Designing a minibinder for ribosomal protein uL30

The target is large ribosomal subunit protein uL30.

Target sequence: MHALVQLRGEVNMHTDIQDTLEMLNIHHVNHCTLVPETDAYRGMVAKVNDFVAFGEPSQETLETVLATRAEPLEGDADVDDEWVAEHTDYDDISGLAFALLSEETTLREQGLSPTLRLHPPRGGHDGVKHPVKEGGQLGKHDTEGIDDLLEAMR

Starting binder: HHEEIVKKLEKLLEAFESGNYSEESLEILQNAFKYIVNDESLRKFMSEQPELEFLLDPLEFMIKKGPKERFVDILIDILKEIIKAMNQ

Backbone model:
């Protein structure tokens, strides 16, 4: 399971890329989605590669993102361990995060929005400054790289 | 009833993979997706399997906007994943 975040804005964005982001439940810069490692989703990710950062987060980082950014599909309740125990198949955010990483469930299946609305990256940037090749943040990251980004965006 | 929809999807997959498809093929696919999402039994089948539940949002998008030729490679992979699951 990968976390995928739109970092680059819509300037000069082809319609194919815009439509693909919509299919991924990404509607704005700093939106995040969780994507399975399937052929269909690899194809979608490839289309948006130049506009996003993605990688497999650690369980600890995903727990932090869920605790700060997860939203119910309906209503505006805060998603905490009590909410998860009451409304999902899991006892707490830790159990939910493990299941999401294992691709055992989805956010939507558990009554959560498939779109995680993140804060802009902390550290004095208004967005991604460089491609991955130059030490930037666009494209695929290892777990450490995506964890650092998501923690900056929590 | 799964058998009939699977045969229809297999025909569409063959057409898309061979390059022998038209705007009519895309319309037939759109109608097949509408049937799957709106049939209570098939939608439940899709939503109970995480790998297929992940496909519901792309399917809803394709139903709303219409499948486009530019997405044929993605549509091929979606069809393969649905057909594989329905043939288990």
């Amino acid at each position: 399971m990968h976390a995928l975040v739109q970092l680059r804005g819509e300037v000069n964005m082809h319609t194919d890329i815009q439509d693909t982001l919509e299919m991924l439940n990404i509607h704005h810069v700093n939106h995040c989605t969780l994507v399975p490692e399937t052929d269909a989703y690899r194809g979608m990710v490839a289309k948006v590669n130049d506009f996003v950062a993605f990688g497999e987060p650690s369980q600890e980082t995903l727990e932090t993102v869920l605790a700060t950014r997860a939203e119910p599909l309906e209503g505006d309740a805060d998603v905490d361990d009590e909410w998860v125990a009451e409304h999902t198949d899991y006892d707490d955010i830790s159990g939910l995060a493990f299941a999401l990483l294992s691709e055992e469930t989805t956010l939507r299946e558990q009554g959560l929005s498939p779109t995680l609305r993140l804060h802009p990256p902390r550290g004095g940037h208004d967005g991604v400054k460089h491609p991955v090749k130059e030490g930037g943040q666009l494209g695929k990251h290892d777990t450490e790289g995506i964890d650092d980004l998501l923690e900056a965006m929590r | 009833h799964h058998e009939e929809i699977v045969k229809k999807l297999e025909k569409l997959l063959e057409a898309f993979e061979s390059g022998n498809y038209s705007e009519e093929s895309l319309e037939i696919l759109q109608n097949a997706f509408k049937y799957i999402v709106n049939d209570e039994s098939l939608r439940k089948f899709m939503s109970e399997q995480p790998e297929l539940e992940f496909l519901l949002d792309p399917l809803e998008f394709m139903i709303k906007k219409g499948p486009k030729e530019r997405f044929v490679d993605i549509l091929i992979d979606i069809l393969k994943e649905i057909i594989k699951a329905m043939n288990q």

Every structure and outcome here is computed, not measured.

What happens when the binder takes the swaps Phe54→Ile and Lys64→Arg? Result: the design comes out ahead in the prediction and becomes the running best. Ile54 keeps the phenylalanine's contacts with target Pro36, Tyr41 and Thr106. Arg64 forms a salt bridge with target Glu22, where lysine had no steady partner. That charge pair may help, though neither swap is tested alone.

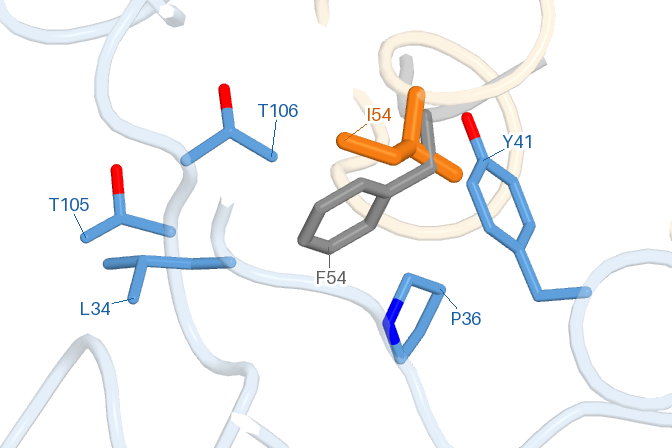
Phe54→Ile beside target Pro36, Tyr41 and Thr106, with the old side chain gray, the new orange and the target blue. The close-ups each come from a single predicted structure, whose polar contacts are dashed; the text counts only contacts that most of the models share.

How do Asp57→Ile and Phe61→Gln fare? Result: the design falls far behind, with no reliable pose predicted. Asp57 had a hydrogen bond to target Asn25 and a salt bridge to Arg108, neither possible for isoleucine. Glutamine removes the ring that lay against target Asp19, Glu22 and Met23.

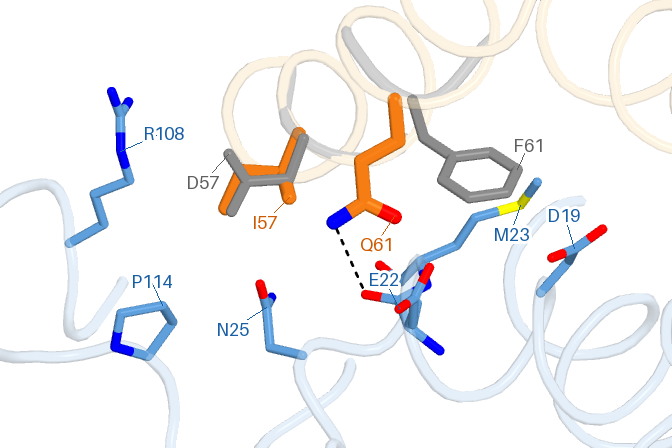
Asp57→Ile and Phe61→Gln near target Met23, Asn25 and Arg108.

What about Pro58→Glu with Phe61→Lys? Result: the prediction puts this far behind and cannot place the binder confidently. Both original residues touched target Met23, and Pro58 also met Met44. Charged groups probably suit these greasy methionines poorly.

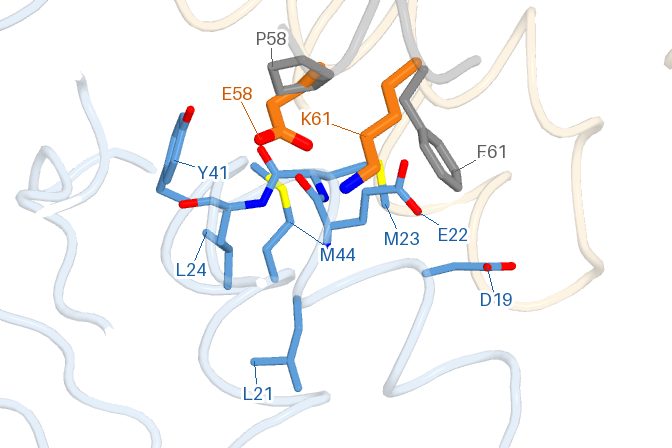
Pro58→Glu and Phe61→Lys, laid onto the earlier pose, near target Met23 and Met44.

Where do Gln49→Ile and Phe61→Arg lead? Result: far behind, without a trustworthy pose. Gln49 only grazed target Glu109, so suspicion falls on losing Phe61, even though arginine could in principle pair with the nearby acids.

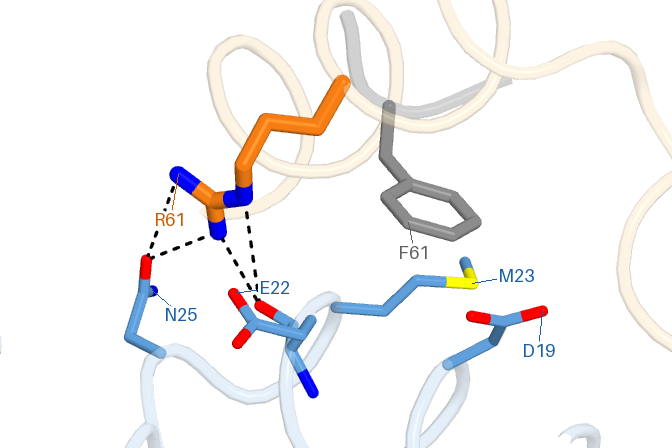
Phe61→Arg beside target Asp19, Glu22 and Met23.

And Glu53→Asp with Phe61→Ile? Result: this design comes out far behind in the prediction. The shorter Asp53 keeps the hydrogen bond to target Thr106 but loses the Arg108 salt bridge and sits near the like-charged Glu109. Ile61 touches target Glu22 and Met23 but not Asp19. New salt bridges from binder Lys65 to target Asp19 and Glu22 apparently cannot compensate.

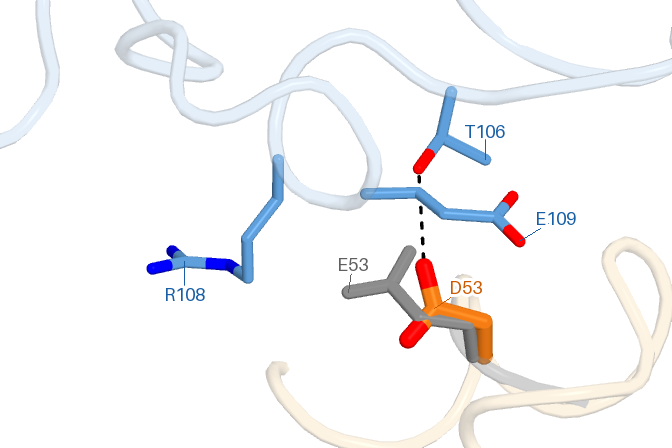
Glu53→Asp near target Thr106, Arg108 and Glu109.

What follows from Ile54→Asp and Glu81→Tyr? Result: the design drops far behind, and its predicted placement is uncertain. Aspartate brings a charge to where Ile54 nestled against target Pro36 and Tyr41, while tyrosine replaces a glutamate that hydrogen-bonded to the backbone of target Ala40. Either could be costly.

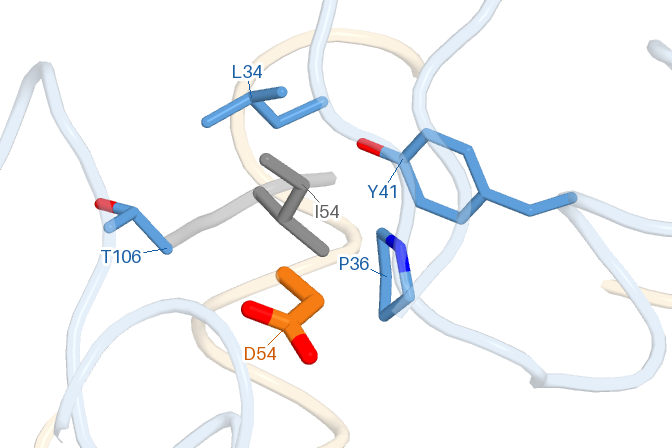
Ile54→Asp among target Pro36, Tyr41 and Thr106.

How does Asp57→Arg do alongside Pro58→Tyr? Result: the prediction leaves it far behind, with no dependable pose. A positive charge replaces the partner of target Arg108, inviting repulsion, and tyrosine may crowd Pro58's place against target Met23 and Met44.

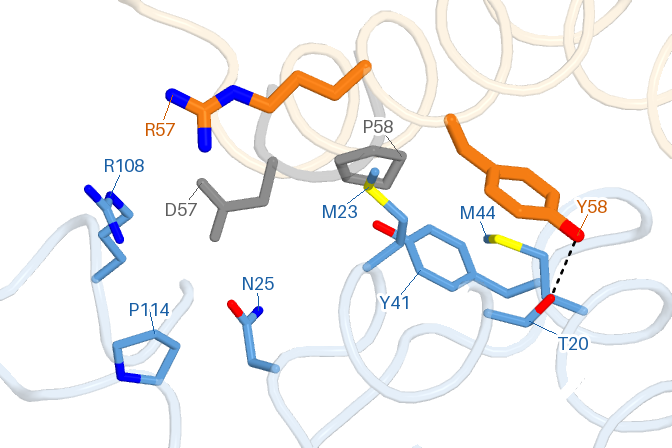
Asp57→Arg and Pro58→Tyr near target Met23, Met44 and Arg108.

What do Pro50→Tyr and Ile54→Arg bring? Result: a design far behind the running best. Tyr50 keeps target Thr105 and trades Glu104 and Glu109 for Pro36, Glu103 and Thr106. Arg54 retains the isoleucine's contacts and adds a hydrogen bond to the backbone of target Leu34. Binder Glu53, however, loses its salt bridge to target Arg108, which may outweigh the additions.

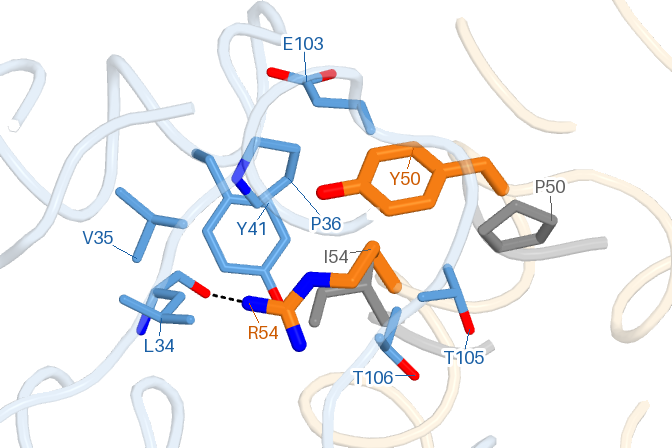
Pro50→Tyr and Ile54→Arg near target Leu34, Pro36 and Thr106.

What of Ile54→His with Met62→Phe? Result: the pair comes out ahead in the prediction and is carried forward as the running best. His54 keeps the same target partners, including the backbone hydrogen bond to Tyr41, and Phe62 rests on target Met23 as methionine did. Binder Glu53 gains a backbone hydrogen bond to target Arg108, while Pro50 and Pro58 each lose a neighbor. The rings may fit more snugly, but the contacts do not clearly explain the gain.

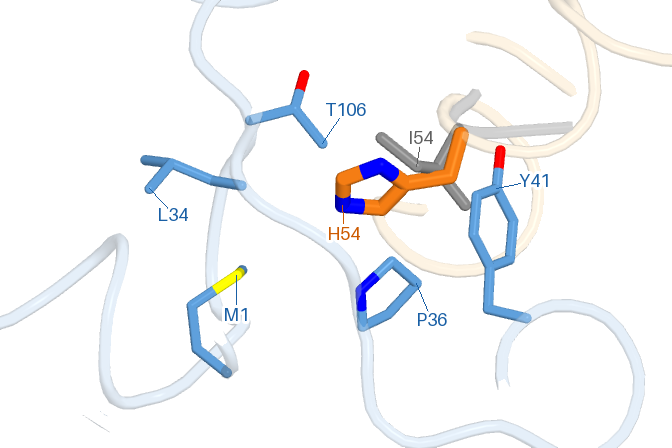
Ile54→His beside target Pro36, Tyr41 and Thr106.

Where do Leu56→Gln and Asp57→Lys leave the design? Result: far behind, with no convincing pose predicted. Leu56 merely brushed target Arg108, so the likelier cause is lysine reversing the charge that paired with that arginine.

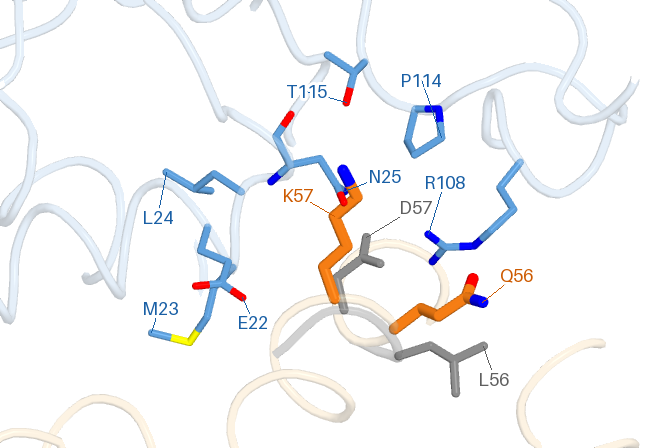
Leu56→Gln and Asp57→Lys, laid onto the earlier pose, near target Asn25 and Arg108.

What happens with Glu53→Gln and Glu81→Tyr? Result: the prediction places this design far behind. Gln53 still hydrogen-bonds to target Thr106 but, being neutral, forfeits the Arg108 salt bridge. Tyr81 leaves the backbone of target Ala40 for that of Asp39 and leans on Thr38. Hydrogen bonds alone seem a poor substitute for the charge pair, though Tyr81 may share the blame.

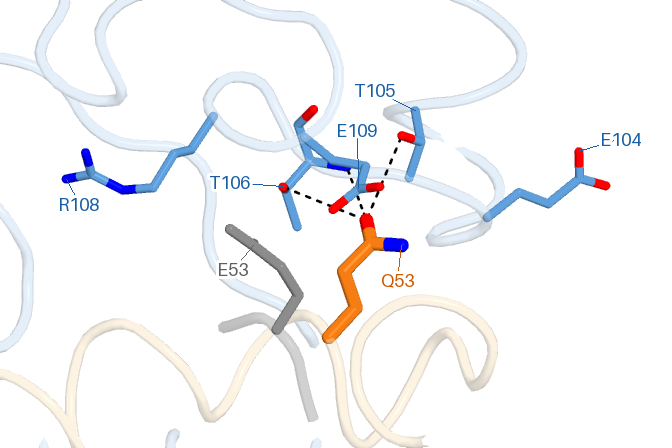
Glu53→Gln near target Thr106, Arg108 and Glu109.

How about Phe62→Leu and Glu81→His? Result: the design lands far behind, and the prediction settles on no firm pose. Leucine offers target Met23 less surface than the ring did, and histidine may not reproduce Glu81's bond to target Ala40. Their effects cannot be separated.

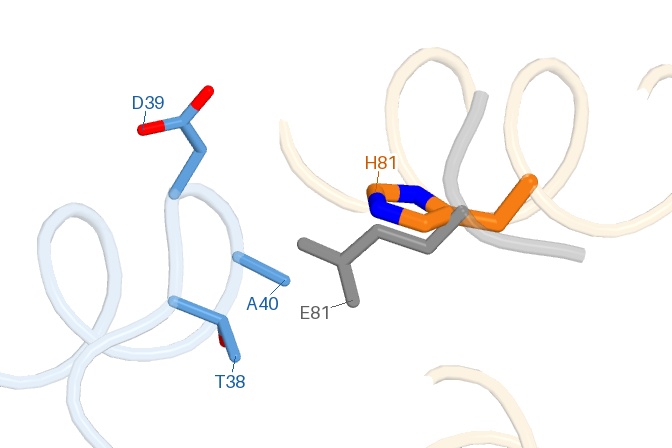
Glu81→His near target Thr38, Asp39 and Ala40.

What comes of Phe71→Tyr with Asp77→Glu? Result: it comes out behind in the prediction. Tyr71 gains a hydrogen bond to target Asp19 but loses touch with Lys47, and binder Ile74 slips off target Gly43. Glu77, like the aspartate, stays close to the like-charged target Asp39. The lost packing may matter more than the new bond.

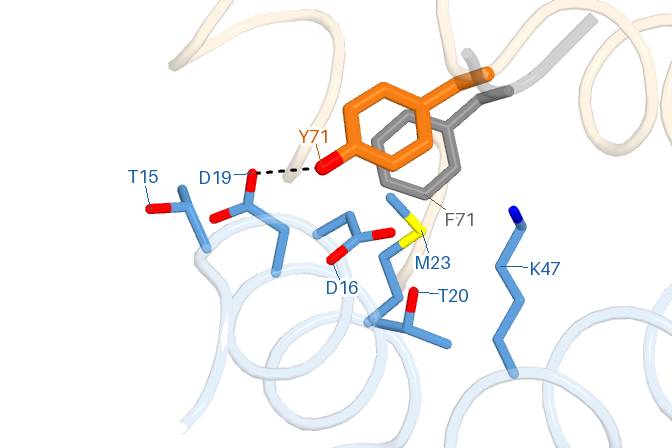
Phe71→Tyr near target Asp19, Met23 and Lys47.

And Pro50→Phe with Asp77→Asn? Result: far behind in the prediction. Asn77 removes the like-charge pairing with target Asp39, and Phe50 adds target Glu103 and Thr106 to the proline's contacts. Yet binder Glu53 loses hold of target Arg108, as it did with Tyr50, suggesting that a bulky ring here disturbs that pairing.

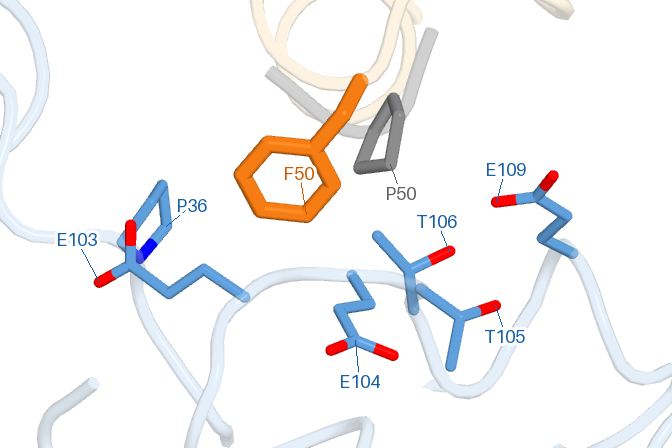
Pro50→Phe near target Glu103, Glu104, Thr105 and Thr106.

How do Pro50→Leu and Arg64→Lys compare? Result: the design trails the running best in the prediction. Leu50 has no steady contact where proline met target Glu104 and Thr105, and binder Glu53 loses target Thr106. Lys64 hardly reaches target Glu22, although binder Lys65 takes over the salt bridge. Both swaps may loosen the interface.

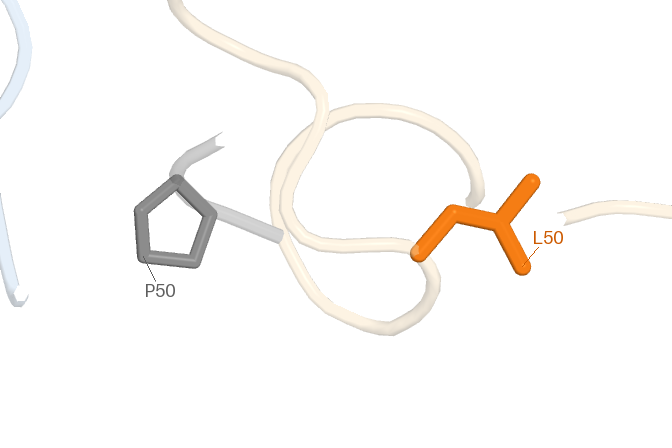
Pro50→Leu, with the old binder laid onto the new pose and no target residue close enough to draw.

What do His54→Leu and Asp57→Leu do? Result: they come out far behind in the prediction. Leu54 preserves the histidine's contacts. Leu57 touches target Met23 and Asn25 but gives up the Asn25 hydrogen bond and the Arg108 salt bridge, making it the likelier cause.

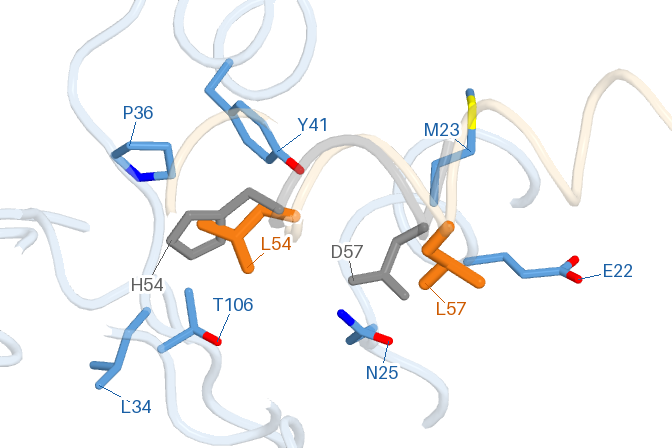
His54→Leu and Asp57→Leu near target Asn25, Tyr41 and Arg108.

The overall best design differs from the start by Phe54→His, Met62→Phe and Lys64→Arg. It comes out far ahead of the start in the prediction, with a confidently modelled interface.

Final binder: HHEEIVKKLEKLLEAFESGNYSEESLEILQNAFKYIVNDESLRKFMSEQPELEHLLDPLEFFIRKGPKERFVDILIDILKEIIKAMNQ

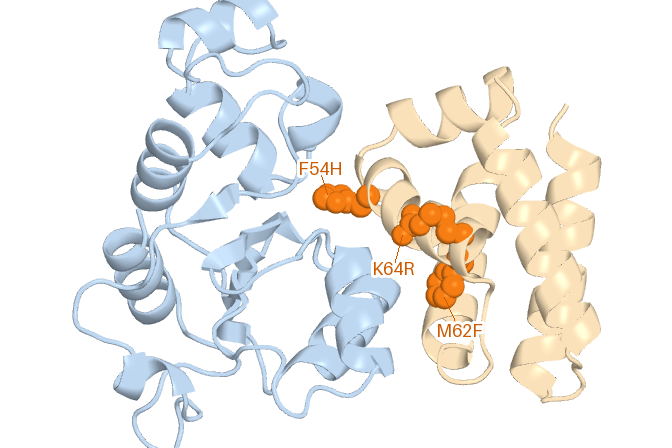
The final complex, target pale blue and binder pale orange, with changed side chains as orange spheres.

What does this target want from a binder? Since swaps came in pairs, preferences at single positions are inferences. The predictions favor two acids, Glu53 and Asp57, paired with target Arg108 and hydrogen-bonded to target Thr106 and Asn25 respectively. They favor a nonpolar cluster of binder Pro58, Phe61, Phe62 and Phe71 around target Met23, with Ile74 against target Met44. At binder position 54, histidine or isoleucine suits target Pro36 and Tyr41. Around the edges, the favored binder residues are compact Pro50 by target Thr105, Arg64 pairing with target Glu22, and Glu81 bonding to the backbone of target Ala40.

The predictions argue against shortening or neutralizing Glu53, removing or reversing Asp57's charge, replacing Phe61, putting charge at 54 or 58, and enlarging Pro50. Extra contacts tend not to pay when they cost a salt bridge to target Arg108.